Client: The target is a DUF1508 domain-containing protein from Spirosoma, possibly just one domain of it: MTYVINIEDGGGKEFYLASDGKLVGLSSTDKQEPQEFKAIKLAMKKMDQLRPKYPPVCRIYAVERVEFDNRRQLLQQPQS

My starting design is a 77-residue minibinder: SPSDEWVFQPFLMALRIVRSEEDRQEFLEQAAKRIKRYGVTLEAFLRLAEERVGGDPEKRRALEELFRAALEVAARQ

Predicted complex (target, then binder):
């Protein structure tokens, strides 16, 4: 079980933290590999490092990798 | 306040992702550090819980239980 970090801005747009440290839109068609954390402790420590880089309105949170994969797939909408 | 919100958010996350006692203890240790750093009281926490989960008494109870456990950990750090 691994975790991934998501960030949601004040307008509700969702992003994830990619393995190279950049934010990628959760609905982006350019699928990047998310940074994965093997334990909740590691994810929460990373969230603390990220907090000062983003305005307080941004939600910074962890999700399980499986839930992240499902959400990204849903948002990347097939045209049908 | 932003500090209160930052301490509060991980508890909502934990309701979704904490499944085992090991994960629970790891979460509580990290949450306790935030409580100590920012000084969030039970009263402030419960006000945010009411605002964010509305009238869901099971979620409010679960959030309160987790926060009280984190306070106990914080007292021992």
């Amino acid at each position: 079980m691994t975790y991934v970090i998501n960030i949601e801005d004040g307008g509700g747009k969702e992003f994830y933290l990619a393995s190279d440290g950049k934010l990628v839109g959760l609905s982006s068609t350019d699928k990047q590999e998310p940074q994965e954390f093997k334990a909740i402790k590691l994810a929460m420590k990373k969230m603390d490092q990220l907090r000062p880089k983003y305005p307080p309105v941004c939600r910074i949170y962890a999700v399980e990798r499986v839930e992240f994969d499902n959400r990204r797939q849903l948002l990347q909408q097939p045209q049908s | 306040s932003p500090s209160d919100e930052w301490v509060f958010q991980p508890f909502l996350m934990a309701l979704r992702i904490v499944r085992s006692e090991e994960d629970r203890q790891e979460f509580l240790e990290q949450a306790a550090k935030r409580i100590k750093r920012y000084g969030v009281t039970l009263e402030a926490f419960l006000r945010l819980a009411e605002e964010r989960v509305g009238g869901d008494p099971e979620k409010r109870r679960a959030l309160e239980e987790l926060f009280r456990a984190a306070l106990e950990v914080a007292a021992r750090q």

What does the site look like?

Consultant: The target offers a helical face, running from Ile40 to Pro52, beside strands carrying Tyr3 and Arg59 through Glu64. Its Ile40, Met44 and Met47 form a hydrophobic patch, bordered by charged Lys41, Lys45, Asp48, Arg51, Arg59 and Glu64. The binder's first helix lays Trp6, Met13 and Ile17 across helix and strands, while its second brings Glu26, Phe27 and Gln30 against the target's Lys41 and Met44. Every structure and outcome here comes from computational prediction and assessment of the interface, not from measurement.

Client: What does Leu12→Glu/Arg19→Lys do to the binder?

Consultant: Predicted affinity is higher, and this design becomes the template. Leu12, in the first helix, has no steady contact, whereas Glu12 just reaches the target's Arg59. In the following loop, Lys19 forms a salt bridge with the target's Glu64, which Arg19 only grazes. Trp6 loses some packing, but better charge pairing plausibly outweighs that. Neither mutation can be credited alone.

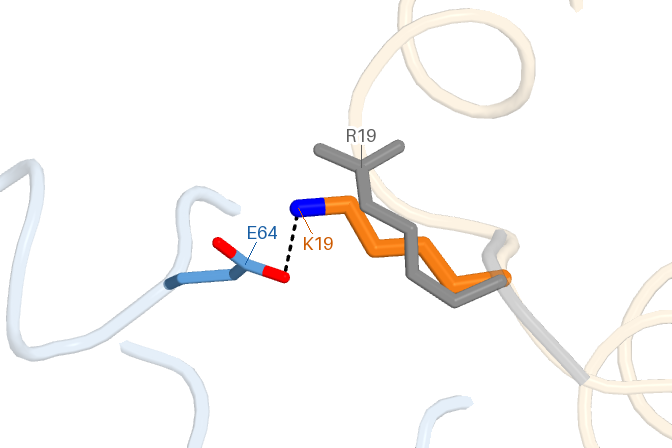
Arg19→Lys beside Glu64, with the old side chain gray, the new one orange and target residues blue. Here and below, any dashes link polar atoms that lie close in one sampled model; the discussion ignores those that don't recur across predictions.

Client: What about Pro10→Asp/Arg34→Met?

Consultant: The modelled interaction gets much stronger, so both mutations join the template. Pro10 hardly meets the target's Met44, while Asp10 packs against it and forms a salt bridge with Arg51. Removing proline may also steady the first helix. In the second helix, Met34 simply rests against the target's Asp48, giving up Arg34's salt bridge there and its hydrogen bond to the Met44 backbone. The pair evidently can afford those losses.

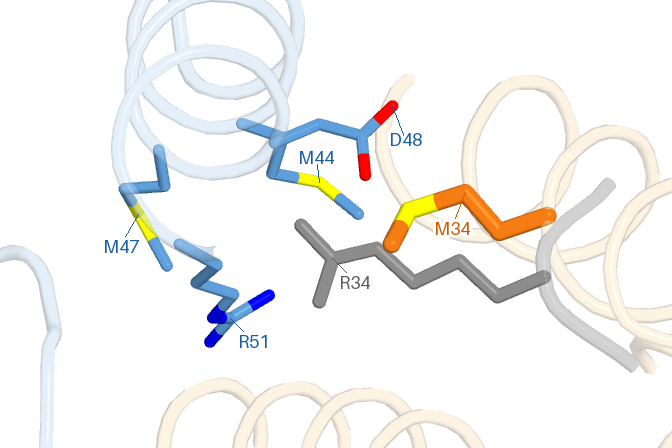
Arg34→Met with the target's Met44, Met47, Asp48 and Arg51.

Client: And Gln9→Glu/Gln30→Thr?

Consultant: Predicted affinity is essentially unchanged, and the template stays. Gln9 packs against the target's Arg59, but Glu9 only brushes Arg59 and Arg51, so opposite charges yield no salt bridge. The shorter Thr30 keeps the target's Lys41 and Met44 while losing Lys45. Those lost contacts may matter little, or the mutations may offset each other.

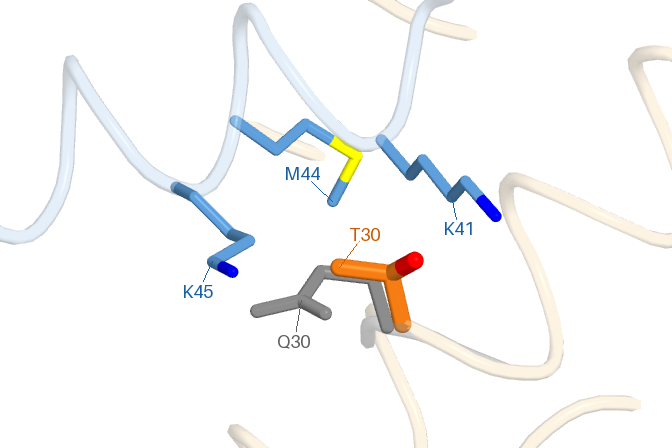
Gln30→Thr with the target's Lys41, Met44 and Lys45.

Client: How does Gln9→Arg/Gln30→His compare at those positions?

Consultant: It is a much poorer predicted binder. Arg9 still lies against the target's Arg59, now putting positive charges close together. His30 retains only Met44, losing both target lysines, and the binder's Phe27 slips off Ile40. Repulsion and thinner packing are both plausible causes.

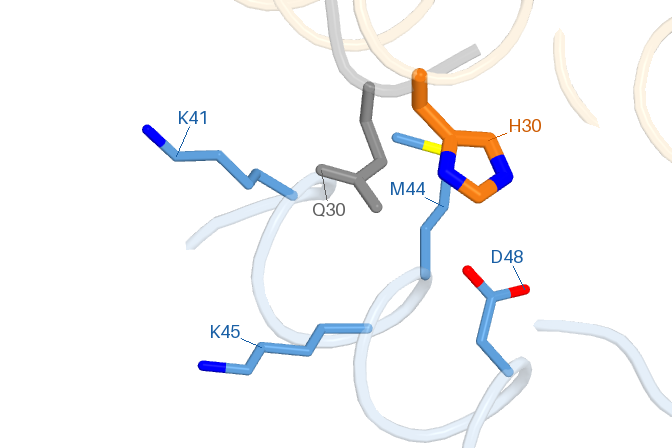
Gln30→His with the target's Lys41, Met44, Lys45 and Asp48.

Client: What happens with Val18→Arg/Asp23→Glu?

Consultant: Predicted affinity is far lower, with no reliable placement on the target. In the template, the loop's Val18 skims the target's Ile40, and Asp23 hydrogen-bonds to Tyr3. A long, charged arginine may suit that hydrophobic edge poorly, and glutamate's extra length may disturb the bond, but there is no pose to confirm either.

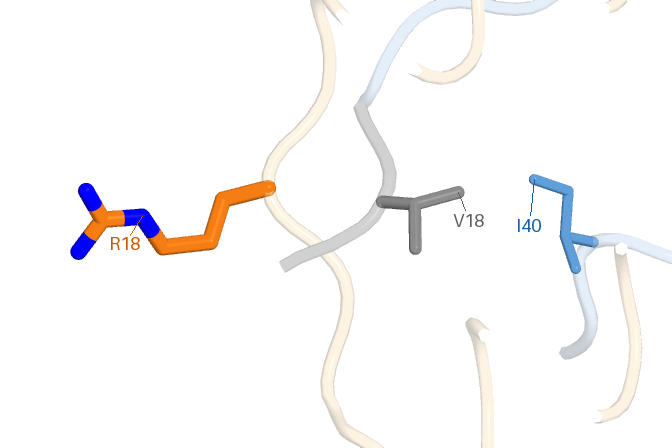
Val18→Arg near the target's Ile40, laid onto the template's pose.

Client: Suppose the side chains shrink, with Val18→Ala/Phe27→Leu?

Consultant: This design is expected to be a far weaker binder, and its position on the target is uncertain. The template's Phe27 covers the target's Ile40 and Met44, with Val18 at the fringe. Trimming both probably leaves that hydrophobic patch underfilled, or loosens the binder's own packing.

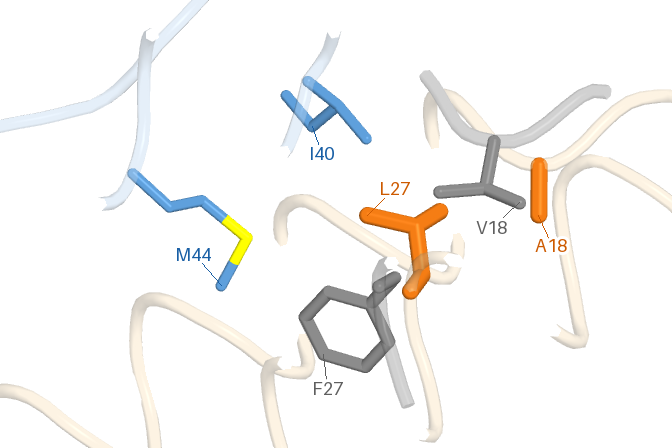
Phe27→Leu and Val18→Ala with the target's Ile40 and Met44.

Client: What comes of Asp23→Gln/Gln30→Glu?

Consultant: It is a better predicted binder and takes over as the template. Gln23 preserves the hydrogen bond to the target's Tyr3 and adds packing against Ile40. Glu30 touches Lys41, Met44 and Lys45 just as glutamine does, but places a negative charge by those lysines, which may help even without a salt bridge. The binder's Glu26 also gains a hydrogen bond to the Lys41 backbone.

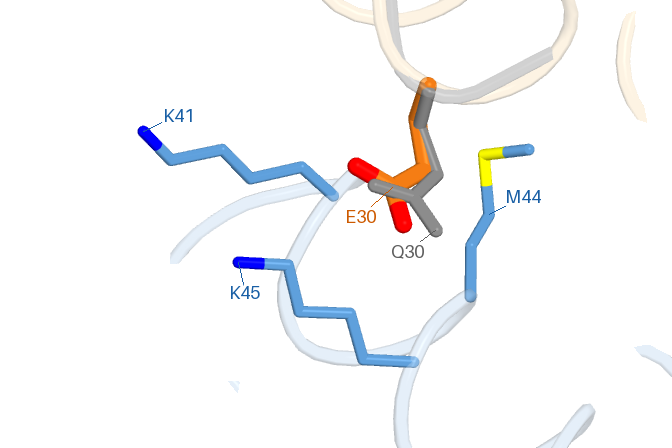
Gln30→Glu with the target's Lys41, Met44 and Lys45.

Client: What if two charges are reversed, with Glu12→Lys/Glu26→Arg?

Consultant: Predicted affinity drops sharply, and no dependable complex emerges. In the current template, Glu12 forms a salt bridge with the target's Arg59. Glu26 packs against Ile40 and Lys41 and hydrogen-bonds to their backbone. Backbone NH groups at the start of a helix welcome a carboxylate, so arginine likely forfeits that fit, and both replacements would face positive target residues.

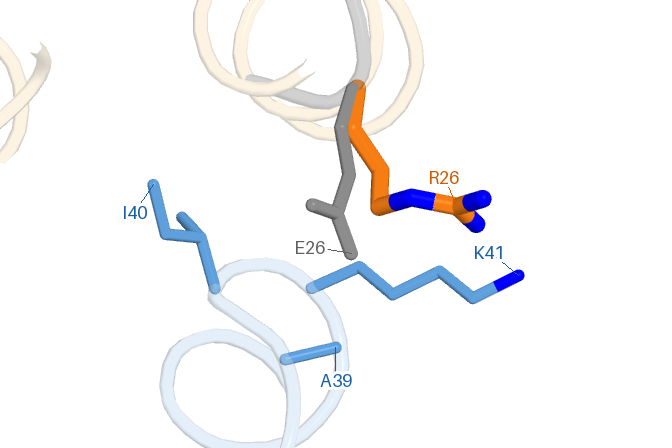
Glu26→Arg near the target's Ala39, Ile40 and Lys41, laid onto the template's pose.

Client: How about Met13→Glu/Lys19→Leu?

Consultant: The modelled interaction gets far weaker, without a trustworthy pose. The template's Met13 nestles among the target's Met44, Met47, Tyr61 and Ala62, where burying a charge would probably be costly. Leucine, meanwhile, cannot supply Lys19's salt bridge to the target's Glu64.

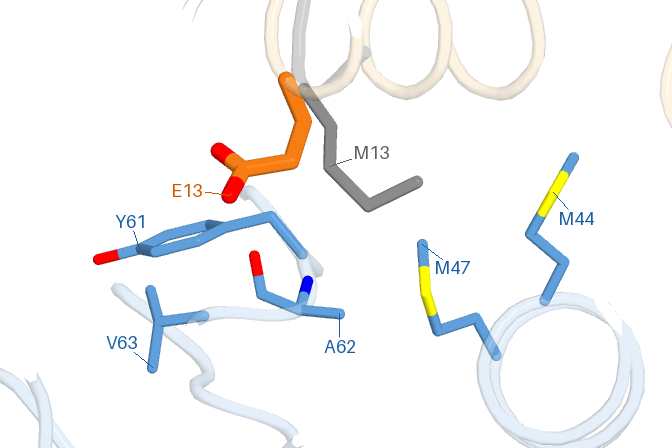
Met13→Glu near the target's Met44, Met47, Tyr61, Ala62 and Val63, laid onto the template's pose.

Client: Where does Glu30→Asp/Met34→Leu land?

Consultant: Far below the template in predicted affinity. Asp30 keeps the charge and the contacts with the target's Lys41 and Met44, but falls short of Lys45. Leu34 only grazes Met44 and Asp48, whereas methionine packs against Asp48. Elsewhere, the binder's Trp6 loses Pro52 and its backbone hydrogen bond to Arg51. Since the earlier Thr30 design loses Lys45 without harm, the wider loosening seems a likelier explanation.

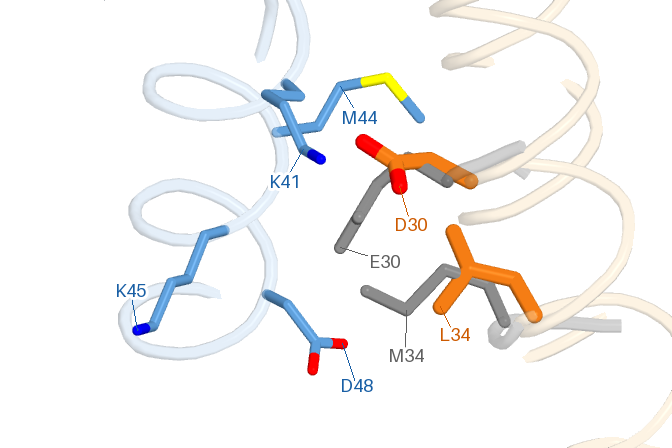
Glu30→Asp and Met34→Leu with the target's Lys41, Met44, Lys45 and Asp48.

Client: And Gln23→Met/Arg37→Tyr?

Consultant: That makes a much poorer predicted binder, with no convincing docked arrangement. Methionine cannot reproduce Gln23's hydrogen bond to the target's Tyr3, and tyrosine lacks the charge for Arg37's salt bridge to Asp48. The design probably loses polar anchors at both ends of the second helix.

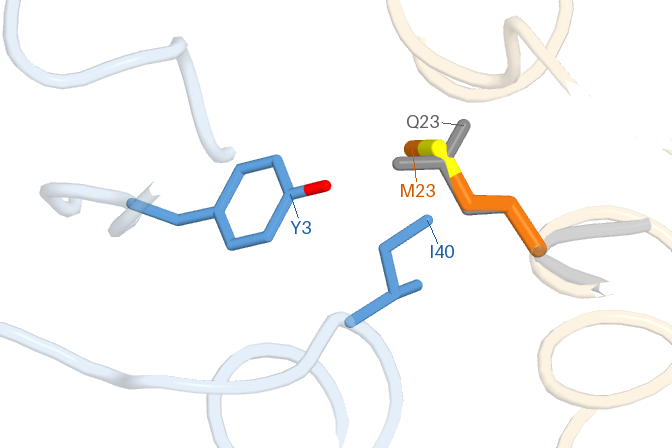
Gln23→Met near the target's Tyr3 and Ile40, laid onto the template's pose.

Client: What is the effect of Trp6→Gln/Glu26→Trp?

Consultant: Predicted affinity is much lower, and the binding mode is unresolved. The template's Trp6 lies against the target's Arg51 and Pro52, a broad contact that glutamine is unlikely to match. At position 26, tryptophan adds bulk beside Ile40 and Lys41 but cannot accept hydrogen bonds from their backbone as glutamate can.

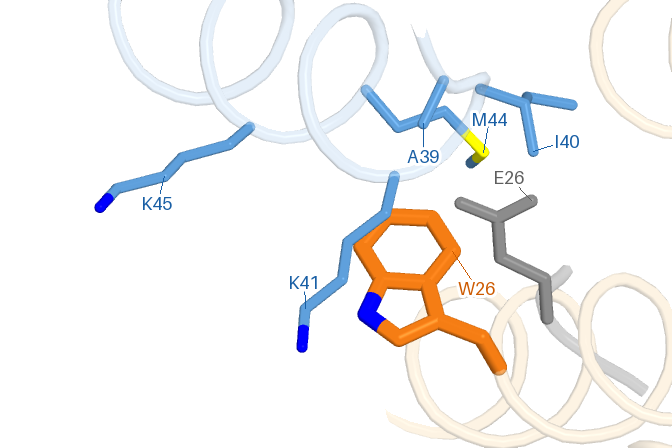
Glu26→Trp with the target's Ala39, Ile40, Lys41, Met44 and Lys45.

Client: How does Glu26→Asp/Phe27→Met fare?

Consultant: The modelled interaction gets weaker. Asp26 keeps the hydrogen bonds to the target's backbone and even adds a salt bridge with Lys41, but stops packing against Ile40. Met27 touches Ile40 and Met44, as phenylalanine does. The contacts explain the decline only partly; a flexible chain may cover this patch less well than a ring.

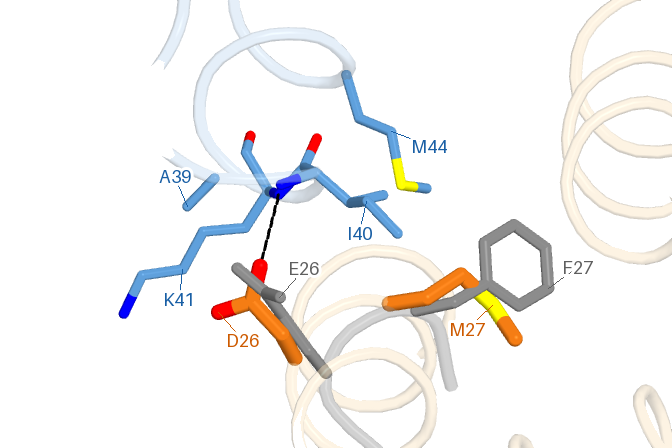
Glu26→Asp and Phe27→Met with the target's Ala39, Ile40, Lys41 and Met44.

Client: What about Phe27→Trp/Glu30→Asp?

Consultant: Expect a far weaker binder, one that the prediction cannot place with confidence. Tryptophan may be too large for Phe27's space against the target's Ile40 and Met44, while aspartate has less reach than Glu30 toward the lysines. Asp30 appears in another much poorer predicted binder, so the ring cannot take all the blame.

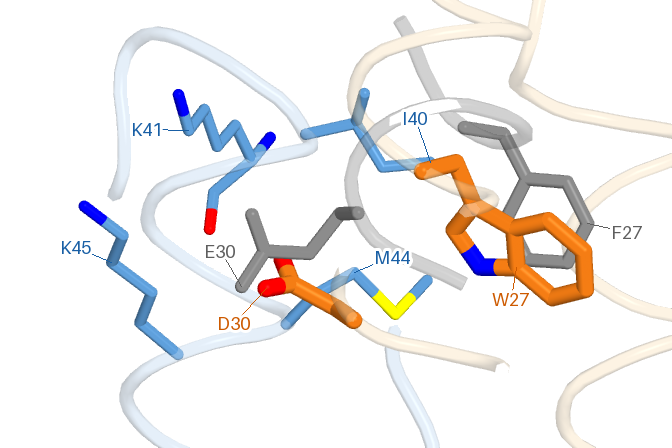
Glu30→Asp and Phe27→Trp with the target's Ile40, Lys41, Met44 and Lys45.

Client: And with Gln23→Phe/Ala31→Ile?

Consultant: Predicted affinity falls steeply, and no credible pose is found. Phenylalanine cannot make Gln23's hydrogen bond to the target's Tyr3. The template's Ala31 sits just within reach of Met44, where branched isoleucine could crowd either the interface or the binder's own helices.

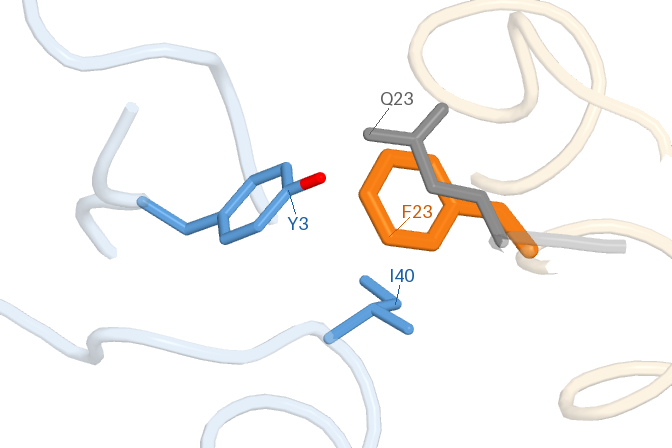
Gln23→Phe with the target's Tyr3 and Ile40.

Client: What does Asp10→Glu/Gln23→Ser do?

Consultant: It gives a much poorer predicted binder. Glu10 keeps the salt bridge to the target's Arg51, but packs against that residue instead of Met44. Little Ser23 scarcely reaches Tyr3 and Ile40, losing the hydrogen bond. The binder's Trp6 also lets go of Pro52, and Met13 of Met44. Side-chain length appears to matter even when charge or polarity is preserved.

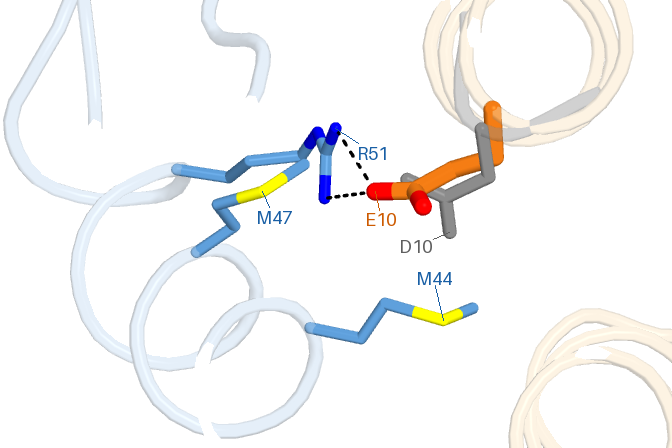
Asp10→Glu with the target's Met44, Met47 and Arg51.

Client: Which design comes out best overall?

Consultant: The template carrying Pro10→Asp/Leu12→Glu/Arg19→Lys/Asp23→Gln/Gln30→Glu/Arg34→Met. Its modelled interface is confident, and its predicted affinity is far higher than the starting design's. Its sequence is: SPSDEWVFQDFEMALRIVKSEEQRQEFLEEAAKMIKRYGVTLEAFLRLAEERVGGDPEKRRALEELFRAALEVAARQ

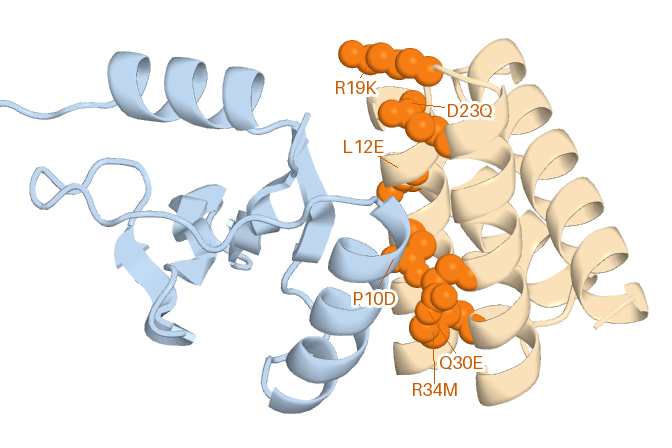
The final complex, with the target pale blue, the binder pale orange and side chains that differ from the start as orange spheres.

Client: So what does this target want from a binder?

Consultant: The predictions favor a closely fitted hydrophobic center with matching polar residues around it, though paired mutations leave each position's share uncertain. In the center, the binder's Met13, Ile17 and Phe27 cover the target's Ile40, Met44 and Met47 and the neighboring strands, while Trp6 lies against Arg51 and Pro52.

Around that, they favor acidic binder residues facing the target's positive ones: Asp10 at Arg51, Glu12 at Arg59, and Glu30 by Lys41 and Lys45. The binder's Lys19 and Arg37 answer the target's Glu64 and Asp48, with Met34 also resting on Asp48. Glu26 supplies a carboxylate for the backbone of Ile40 and Lys41, and Gln23 combines a hydrogen bond to Tyr3 with packing on Ile40.

The predictions argue against positive charge at binder positions 9, 12 and 26, a buried charge at 13, extra bulk at 18 and 31, and replacing the aromatics at 6 and 27 or the glutamine at 23. Even swaps between aspartate and glutamate call for care, since the favored side chains have the right reach as well as the right charge.